# Designing a minibinder for ribonuclease M5

The target was ribonuclease M5 from Tissierellia, or possibly one domain of it.

Target sequence: MKKIKEIIVVEGKDDISKVKSAFDCDVIATNGTHFSKDLIKKLKQANKKCGIIVFTDPDYSGNKIRNIINKFIPNCKNAYIKRSLALKGNNVGVENAKIEDIIDAIESAKVTISQPSETITLFDLTSLSINGQNNSKVIREKLCDYFKIGYCNSKQFLKRINSYRITKEELVFALEQIKEKEN

Starting binder sequence: SKEELEALEADFDAAMEAHMERDEPREEELLAMFENDSDDEDFQELMNRYLNSNLGYVVEREQAVDAAEEELQ

Here is the predicted structure of the unmutated complex.
């Protein structure tokens, strides 16, 4: 079992045991509605000492928790898992995922891209034909797989690309790689 | 059908976009309250509202997409 220095931040207690079955690591649970100032201070300190990796459920609720943590700690790392890999019926959660998929998500998050020189805009996405096309969802899914950033709708995609500090140049390169491999 | 799934996904994406516009000002307010060391109870109330805000409209559409994807397996 691989040991990692980063502290993994999850939503609930069932996620703790699942992540600990994949890695020898420390895990902090946010535990829902008691997302306090003290928790934020704890997460900031953890990020300074060891680094944190945010790994919440790939649903709307989990994305809100991720977004607020990223607002308070903009240099934290983020692990993403495809929603289809964490879905069982109507139950979405990291606890439903296979160990190998959890390992892939967290290993991908540990690779941090350097600070970009500029923010990608909605205009940039439209200019690259990532928005407003019949196949825009398919392209977004392929880009999410390339960058290993997980669940993406159109609005979330823009925010996550910038949160990962992916540059416009890297986005163009990824898009070219995806188009080279198409059908 | 695949066309029905694509329509449900588009409806969900539109609902998400509308709610993200509402969420972002609340996120900024929470950051400002934290940075200004605002009253703990005021901070906690806004954080609880942010995390627990009723998004039945979005959740219903999220669940509809999930169900349609499951049927197409």
């Amino acid at each position: 079992m691989k040991k990692i220095k980063e502290i993994i931040v999850v939503e609930g207690k069932d996620d703790i045991s699942k992540v600990k079955s994949a890695f020898d690591c420390d895990v902090i649970a946010t535990n829902g509605t008691h997302f306090s100032k003290d928790l934020i201070k704890k997460l900031k300190q953890a990020n300074k000492k060891c680094g944190i990796i945010v790994f919440t459920d790939p649903d709307y609720s989990g994305n809100k928790i991720r977004n607020i943590i990223n607002k308070f700690i903009p240099n934290c790392k983020n692990a993403y898992i495809k929603r289809s890999l964490a879905l069982k019926g109507n139950n979405v959660g990291v606890e439903n995922a296979k160990i190998e998929d959890i390992i892939d998500a967290i290993e991908s998050a540990k690779v941090t891209i350097s600070q970009p020189s500029e923010t990608i805009t909605l205009f940039d996405l439209t200019s690259l034909s990532i928005n407003g096309q019949n196949n825009s969802k398919v392209i977004r899914e392929k880009l999410c797989d390339y960058f290993k950033i997980g669940y993406c709708n159109s609005k979330q995609f823009l925010k996550r690309i910038n949160s990962y500090r992916i540059t416009k140049e890297e986005l163009v390169f990824a898009l070219e790689q995806i188009k080279e491999k198409e059908n | 059908s695949k066309e029905e799934l694509e329509a449900l996904e588009a409806d969900f994406d539109a609902a998400m976009e509308a709610h993200m516009e509402r969420d972002e000002p609340r996120e900024e307010e929470l950051l400002a309250m934290f940075e200004n060391d605002s009253d703990d109870e005021d901070f906690q109330e806004l954080m609880n509202r942010y995390l627990n805000s009723n998004l039945g409209y979005v959740v219903e559409r999220e669940q509809a997409v999930d169900a349609a994807e499951e049927e197409l397996q």

All structures and outcomes described here were predicted by computation, and none was measured in the laboratory.

## Contacts around target Y60 and R83

Variant 1, M16Q/A32E/L55M, left predicted binding essentially unchanged. Binder M16 had rested against target Y60, N153 and Q156, whereas Q16 only grazed target Y151. Binder M55 kept the leucine's contact with target Y60 and added S61, perhaps offsetting that loss. Position 32 stayed off the interface. The starting sequence remained the working design.

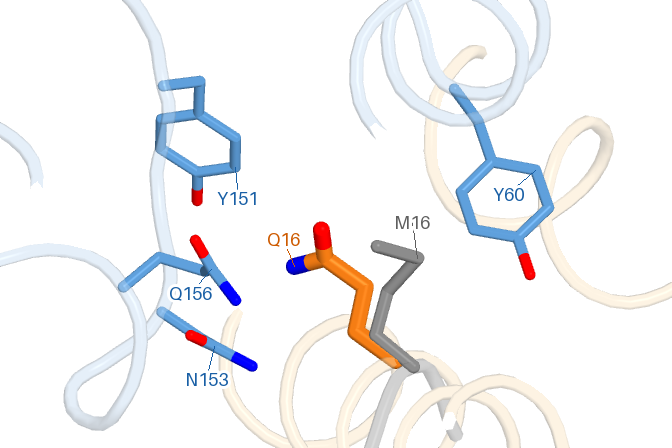
M16Q is shown with the old side chain in gray, the new one in orange, and target Y60, Y151, N153 and Q156 in blue. Dashes in these pictures mark polar contacts in a single prediction; some don't hold up in repeat predictions, and the text doesn't count them.

Variant 2, M16E/L55M/D66N, was expected to be a stronger binder and became the working design. Binder E16 stayed against target Y60 and formed a hydrogen bond to N63. Binder N66 replaced the aspartate's salt bridge to target R83 with a hydrogen bond, and touched N90 as well as L87. Since variant 1 also contained L55M, these new polar contacts were plausible contributors, although neither was tested alone.

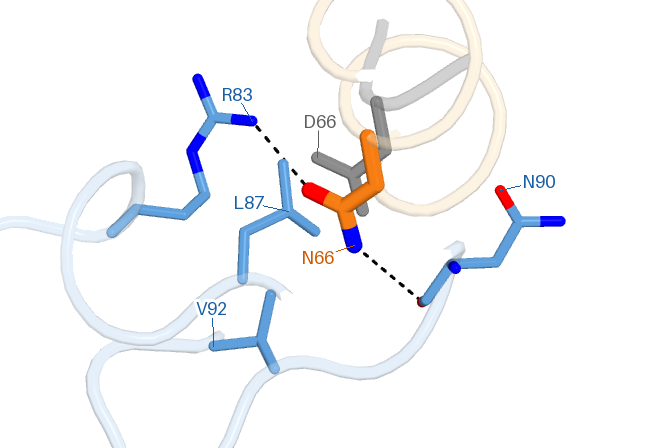
D66N is shown beside target R83, L87, N90 and V92.

## The surface around target I68 and F72

For variant 3, L31E/D39Q/E70T, predicted binding was much weaker. Binder L31 had covered target K71 and F72, but E31 made no lasting contact, and binder D23, E27 and E28 also lost interactions. A carboxylate was probably a poor replacement for leucine beside an aromatic ring. Binder position 39 lost only a marginal contact, while T70 gained a hydrogen bond to the backbone of target G89.

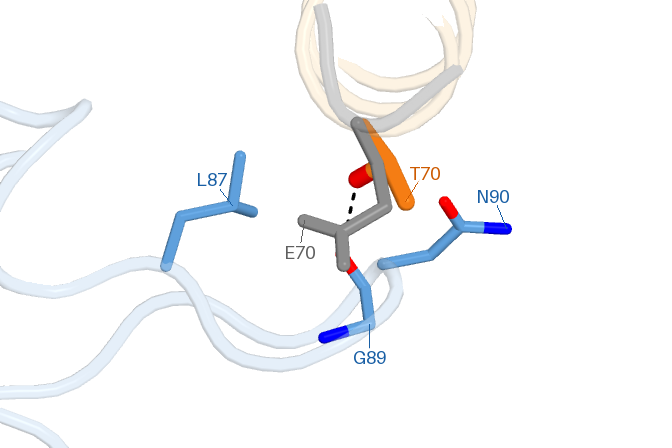
E70T is shown near target L87, G89 and N90.

Variant 4, L30Q/S38G/D39L, was strongly disfavored by the calculation. Binder L30 had lain against target I68, whereas the polar Q30 merely brushed target K71 and F72. Binder G38 lost the serine's backbone hydrogen bond to target K37, and position 39 drifted out of contact. Other binder backbone groups bonded to that lysine instead, making the lost nonpolar contact the likelier cause.

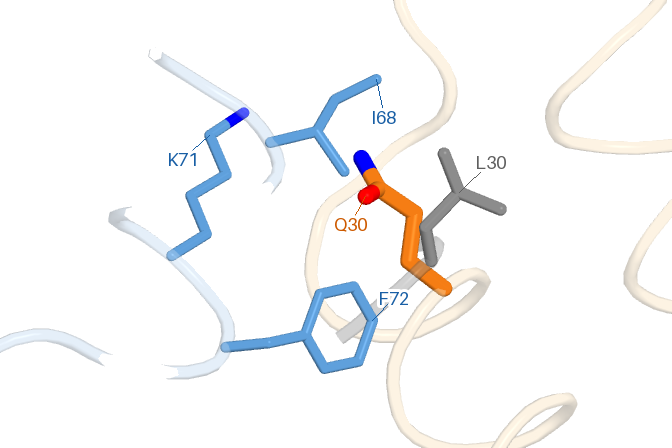
L30Q is shown with target I68, K71 and F72.

## Binder helices 2 and 3

Variant 5, F43L/N54S/E62L, was expected to be a far weaker binder. It could not be placed reliably on the target, so only the old contacts offered clues. Binder F43 had nestled among target K37, I40 and F72. Binder E62 had donated or accepted a hydrogen bond at the backbone of target Y60, a residue that binder N54 scarcely reached. Leucine side chains could supply neither the broad ring nor the polar group.

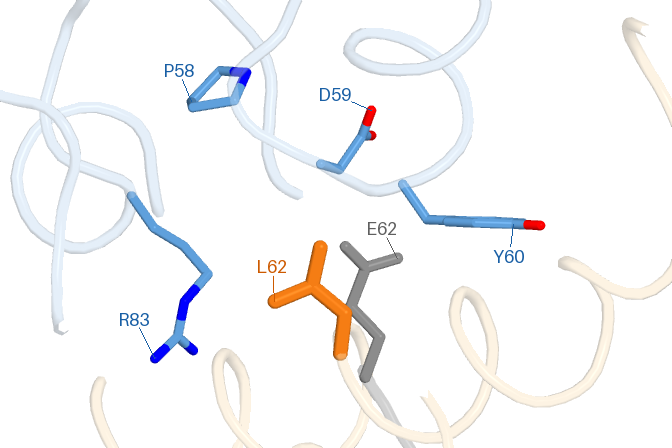
E62L is laid onto the earlier design's pose, beside target P58, D59, Y60 and R83.

With Q44H/E62W/V65D, variant 6, predicted binding was much weaker. Binder H44 lost the glutamine's hydrogen bond to the backbone of target F35. Binder W62 and D65 made no stable contacts, and N66, E69 and E70 on the same helix lost interactions too. The bulky ring or the new charge may have loosened helix 3 from the target.

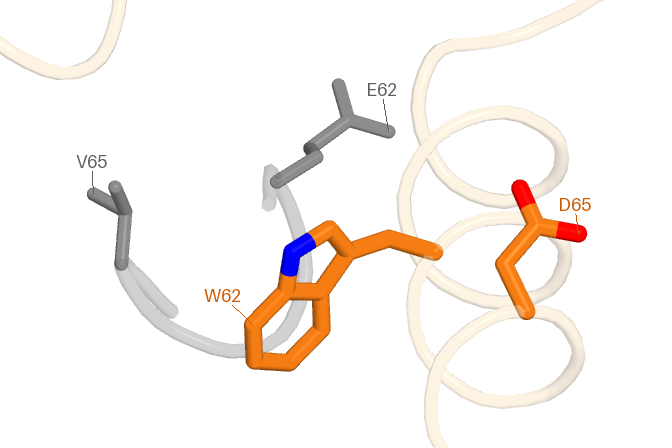
E62W and V65D are shown with the old binder laid onto the new pose.

Variant 7, F34Y/M47H/N66H, was heavily disfavored by the calculation. Binder Y34 retained the phenylalanine's partners, and binder H66 still formed a hydrogen bond to target R83. However, binder M47 had spanned target F35 and I68, and the histidine reached only F35. Binder Y50 also lost its hold on target I68 and the K64 backbone, suggesting that a rigid, polar ring at position 47 disturbed this hydrophobic cluster.

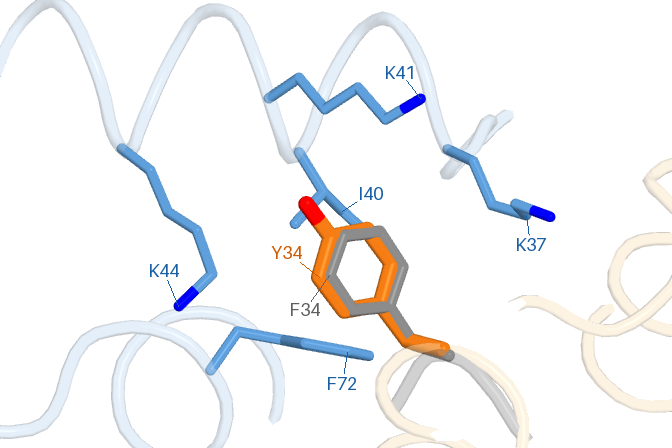
F34Y is shown among target K37, I40, K41, K44 and F72.

Variant 8, L30R/F43Y/Y50N, was expected to be a much weaker binder, and no dependable bound structure emerged. Binder L30 and Y50 had both touched target I68, while binder F43 had met target K37, I40 and F72. Adding a charge and a hydroxyl while removing an aromatic ring probably suited this largely nonpolar surface poorly, though the effects could not be separated.

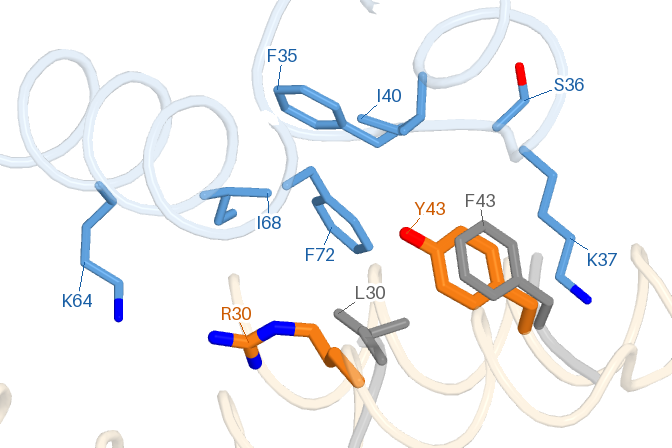
F43Y and L30R are shown with target residues including F35, K37, I40, I68 and F72.

## Binder helix 1 near target Y151

Variant 9, D13F/M20F/E21P, made no appreciable difference to predicted binding. Binder F13 kept the aspartate's contact with target Y151 and added E141. Binder position 20 exchanged target Y60 for N153 and Q156, and position 21 remained away from the target. The new aromatic contacts may have been unimportant, or offset by proline's strain on the helix. Variant 2 remained the working design.

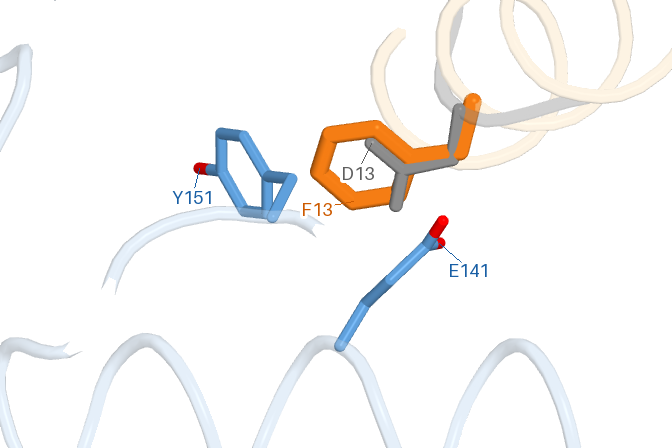
D13F is shown near target E141 and Y151, with the old binder laid onto the new pose.

For variant 10, E16M/H19A/D40E, predicted binding was weaker. The restored binder M16 touched target Y60, N63 and Y151 but lacked the hydrogen bond to N63, a possible reason for the decline. Binder position 19 remained marginal, and E40 met target K37 without the aspartate's salt bridge. Contacts also shifted along helix 1, where binder D23 lost its salt bridge to target K64.

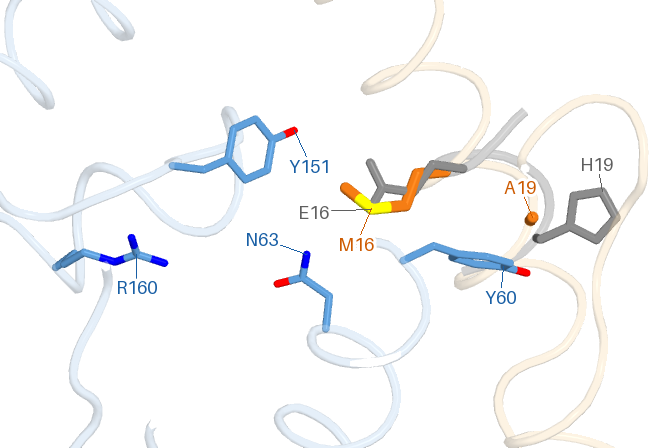
E16M and H19A are shown with target Y60, N63, Y151 and R160.

## The polar margins and their neighbors

Variant 11, D40E/Y57E/E69M, was favored by the calculation and became the working design. Binder M69 kept the glutamate's contacts with target S84 and L87 and added R83. Methionine plausibly made a better partner for a leucine and the hydrocarbon stem of an arginine. Binder position 57 had no lasting contact before or after. D40E again removed a salt bridge to target K37, so that interaction appeared dispensable.

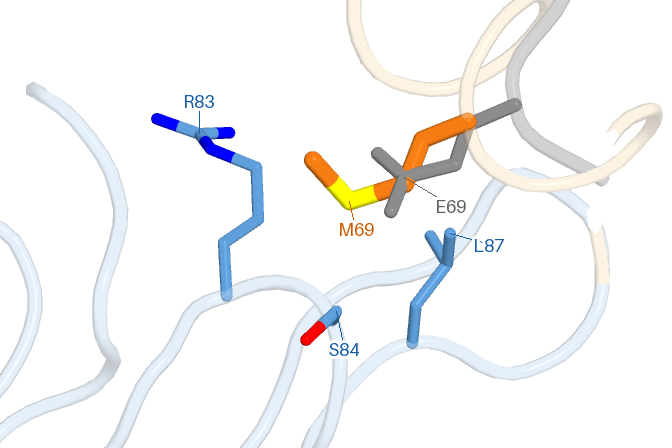
E69M is shown beside target R83, S84 and L87.

Variant 12, E24R/E27L/E62N, was expected to be a weaker binder. Binder R24 lost the glutamate's salt bridge to target K155. Binder N62 formed a hydrogen bond to target R83 but gave up the salt bridge to it and the bond to the Y60 backbone. Binder L27 kept the glutamate's partners, although L30 slipped off target I68. Removing acids that faced basic residues probably contributed.

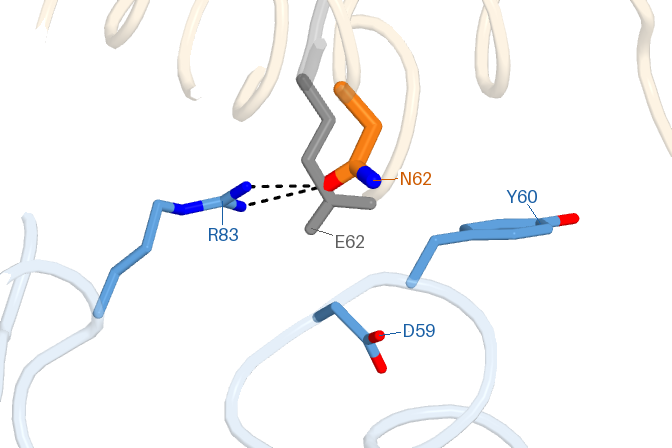
E62N is shown with target D59, Y60 and R83.

With E27R/D37P/E40M, variant 13, predicted binding stayed about level, and the substitutions were not retained. Binder R27 preserved contact with target I68 and K71 and added N67, suggesting that its hydrocarbon portion mattered more than its charge. Binder M40 still touched target K37. That lysine lost its salt bridge to binder position 37 and its backbone hydrogen bond with binder S38, but a new salt bridge between binder E17 and target K155 may have compensated.

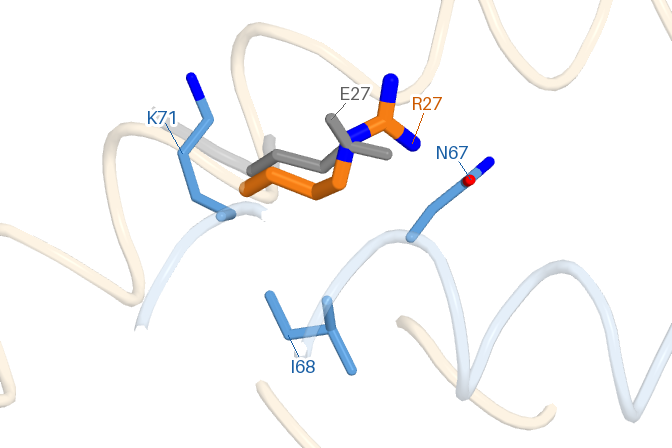
E27R is shown near target N67, I68 and K71.

For variant 14, E4L/H19A/E70A, predicted binding was stronger, and it became the working design. Binder A19 settled against target Y60, which the histidine had only skimmed, and binder N54 gained a hydrogen bond to the same tyrosine. Binder A70 loosened the contact with target G89, while position 4 stayed outside the interface. Smaller side chains may have allowed a closer fit, but H19A had not done so in variant 10, so the explanation remained incomplete.

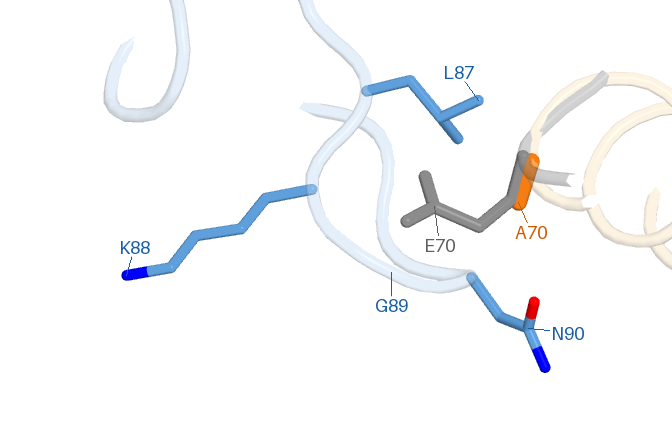
E70A is shown beside target L87, K88, G89 and N90.

Variant 15, E27D/F43V/A67L, was strongly disfavored by the calculation. Binder V43 reached target K37 but no longer I40 or F72. The shorter binder D27 formed a salt bridge to target K71 but left I68. Both substitutions withdrew side chains from the hydrophobic patch, which probably outweighed the closer contact of binder L67 with target N90.

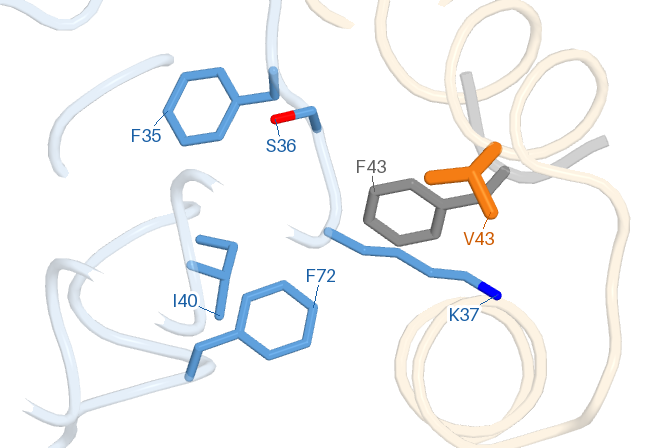
F43V is shown with target F35, S36, K37, I40 and F72.

## The interface as a whole

Variant 14 was the best design and was expected to be a much stronger binder than the starting sequence. It combined M16E/L55M/D66N, D40E/Y57E/E69M and E4L/H19A/E70A.

Final binder sequence: SKELLEALEADFDAAEEAAMERDEPREEELLAMFENDSDEEDFQELMNRYLNSNMGEVVEREQAVNAAMAELQ

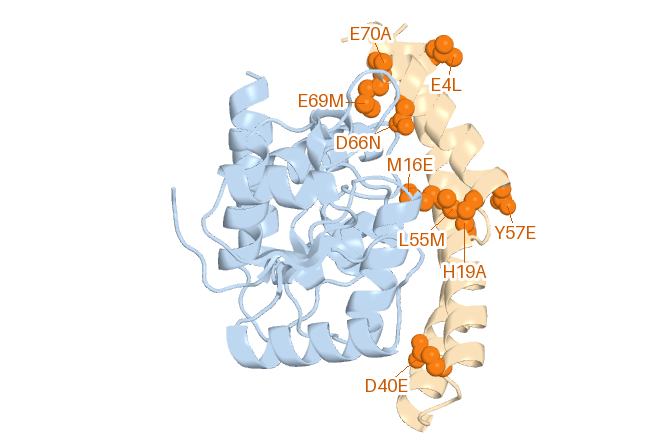
The final complex is shown with the target in pale blue, the binder in pale orange, and side chains that differ from the start as orange spheres.

Because substitutions always came in groups, preferences at single positions remained inferences. Above all, the predictions favored covering target F35, I40, I68 and F72 with large hydrophobic side chains: binder L30, L31, F34, F43, M47 and Y50. Every variant that shrank members of this set or made them more polar was strongly disfavored.

Around target Y60 and N63, the predictions favored hydrogen-bonding side chains at binder positions 16 and 54, supported by nonpolar A19 and M55. Near target R83 and L87, they favored glutamate at binder position 62, asparagine at 66 and methionine at 69. Salt bridges to target K37 seemed optional. The calculations argued against replacing binder F43 or E62, and against trading hydrophobic coverage for extra polar contacts at the edge.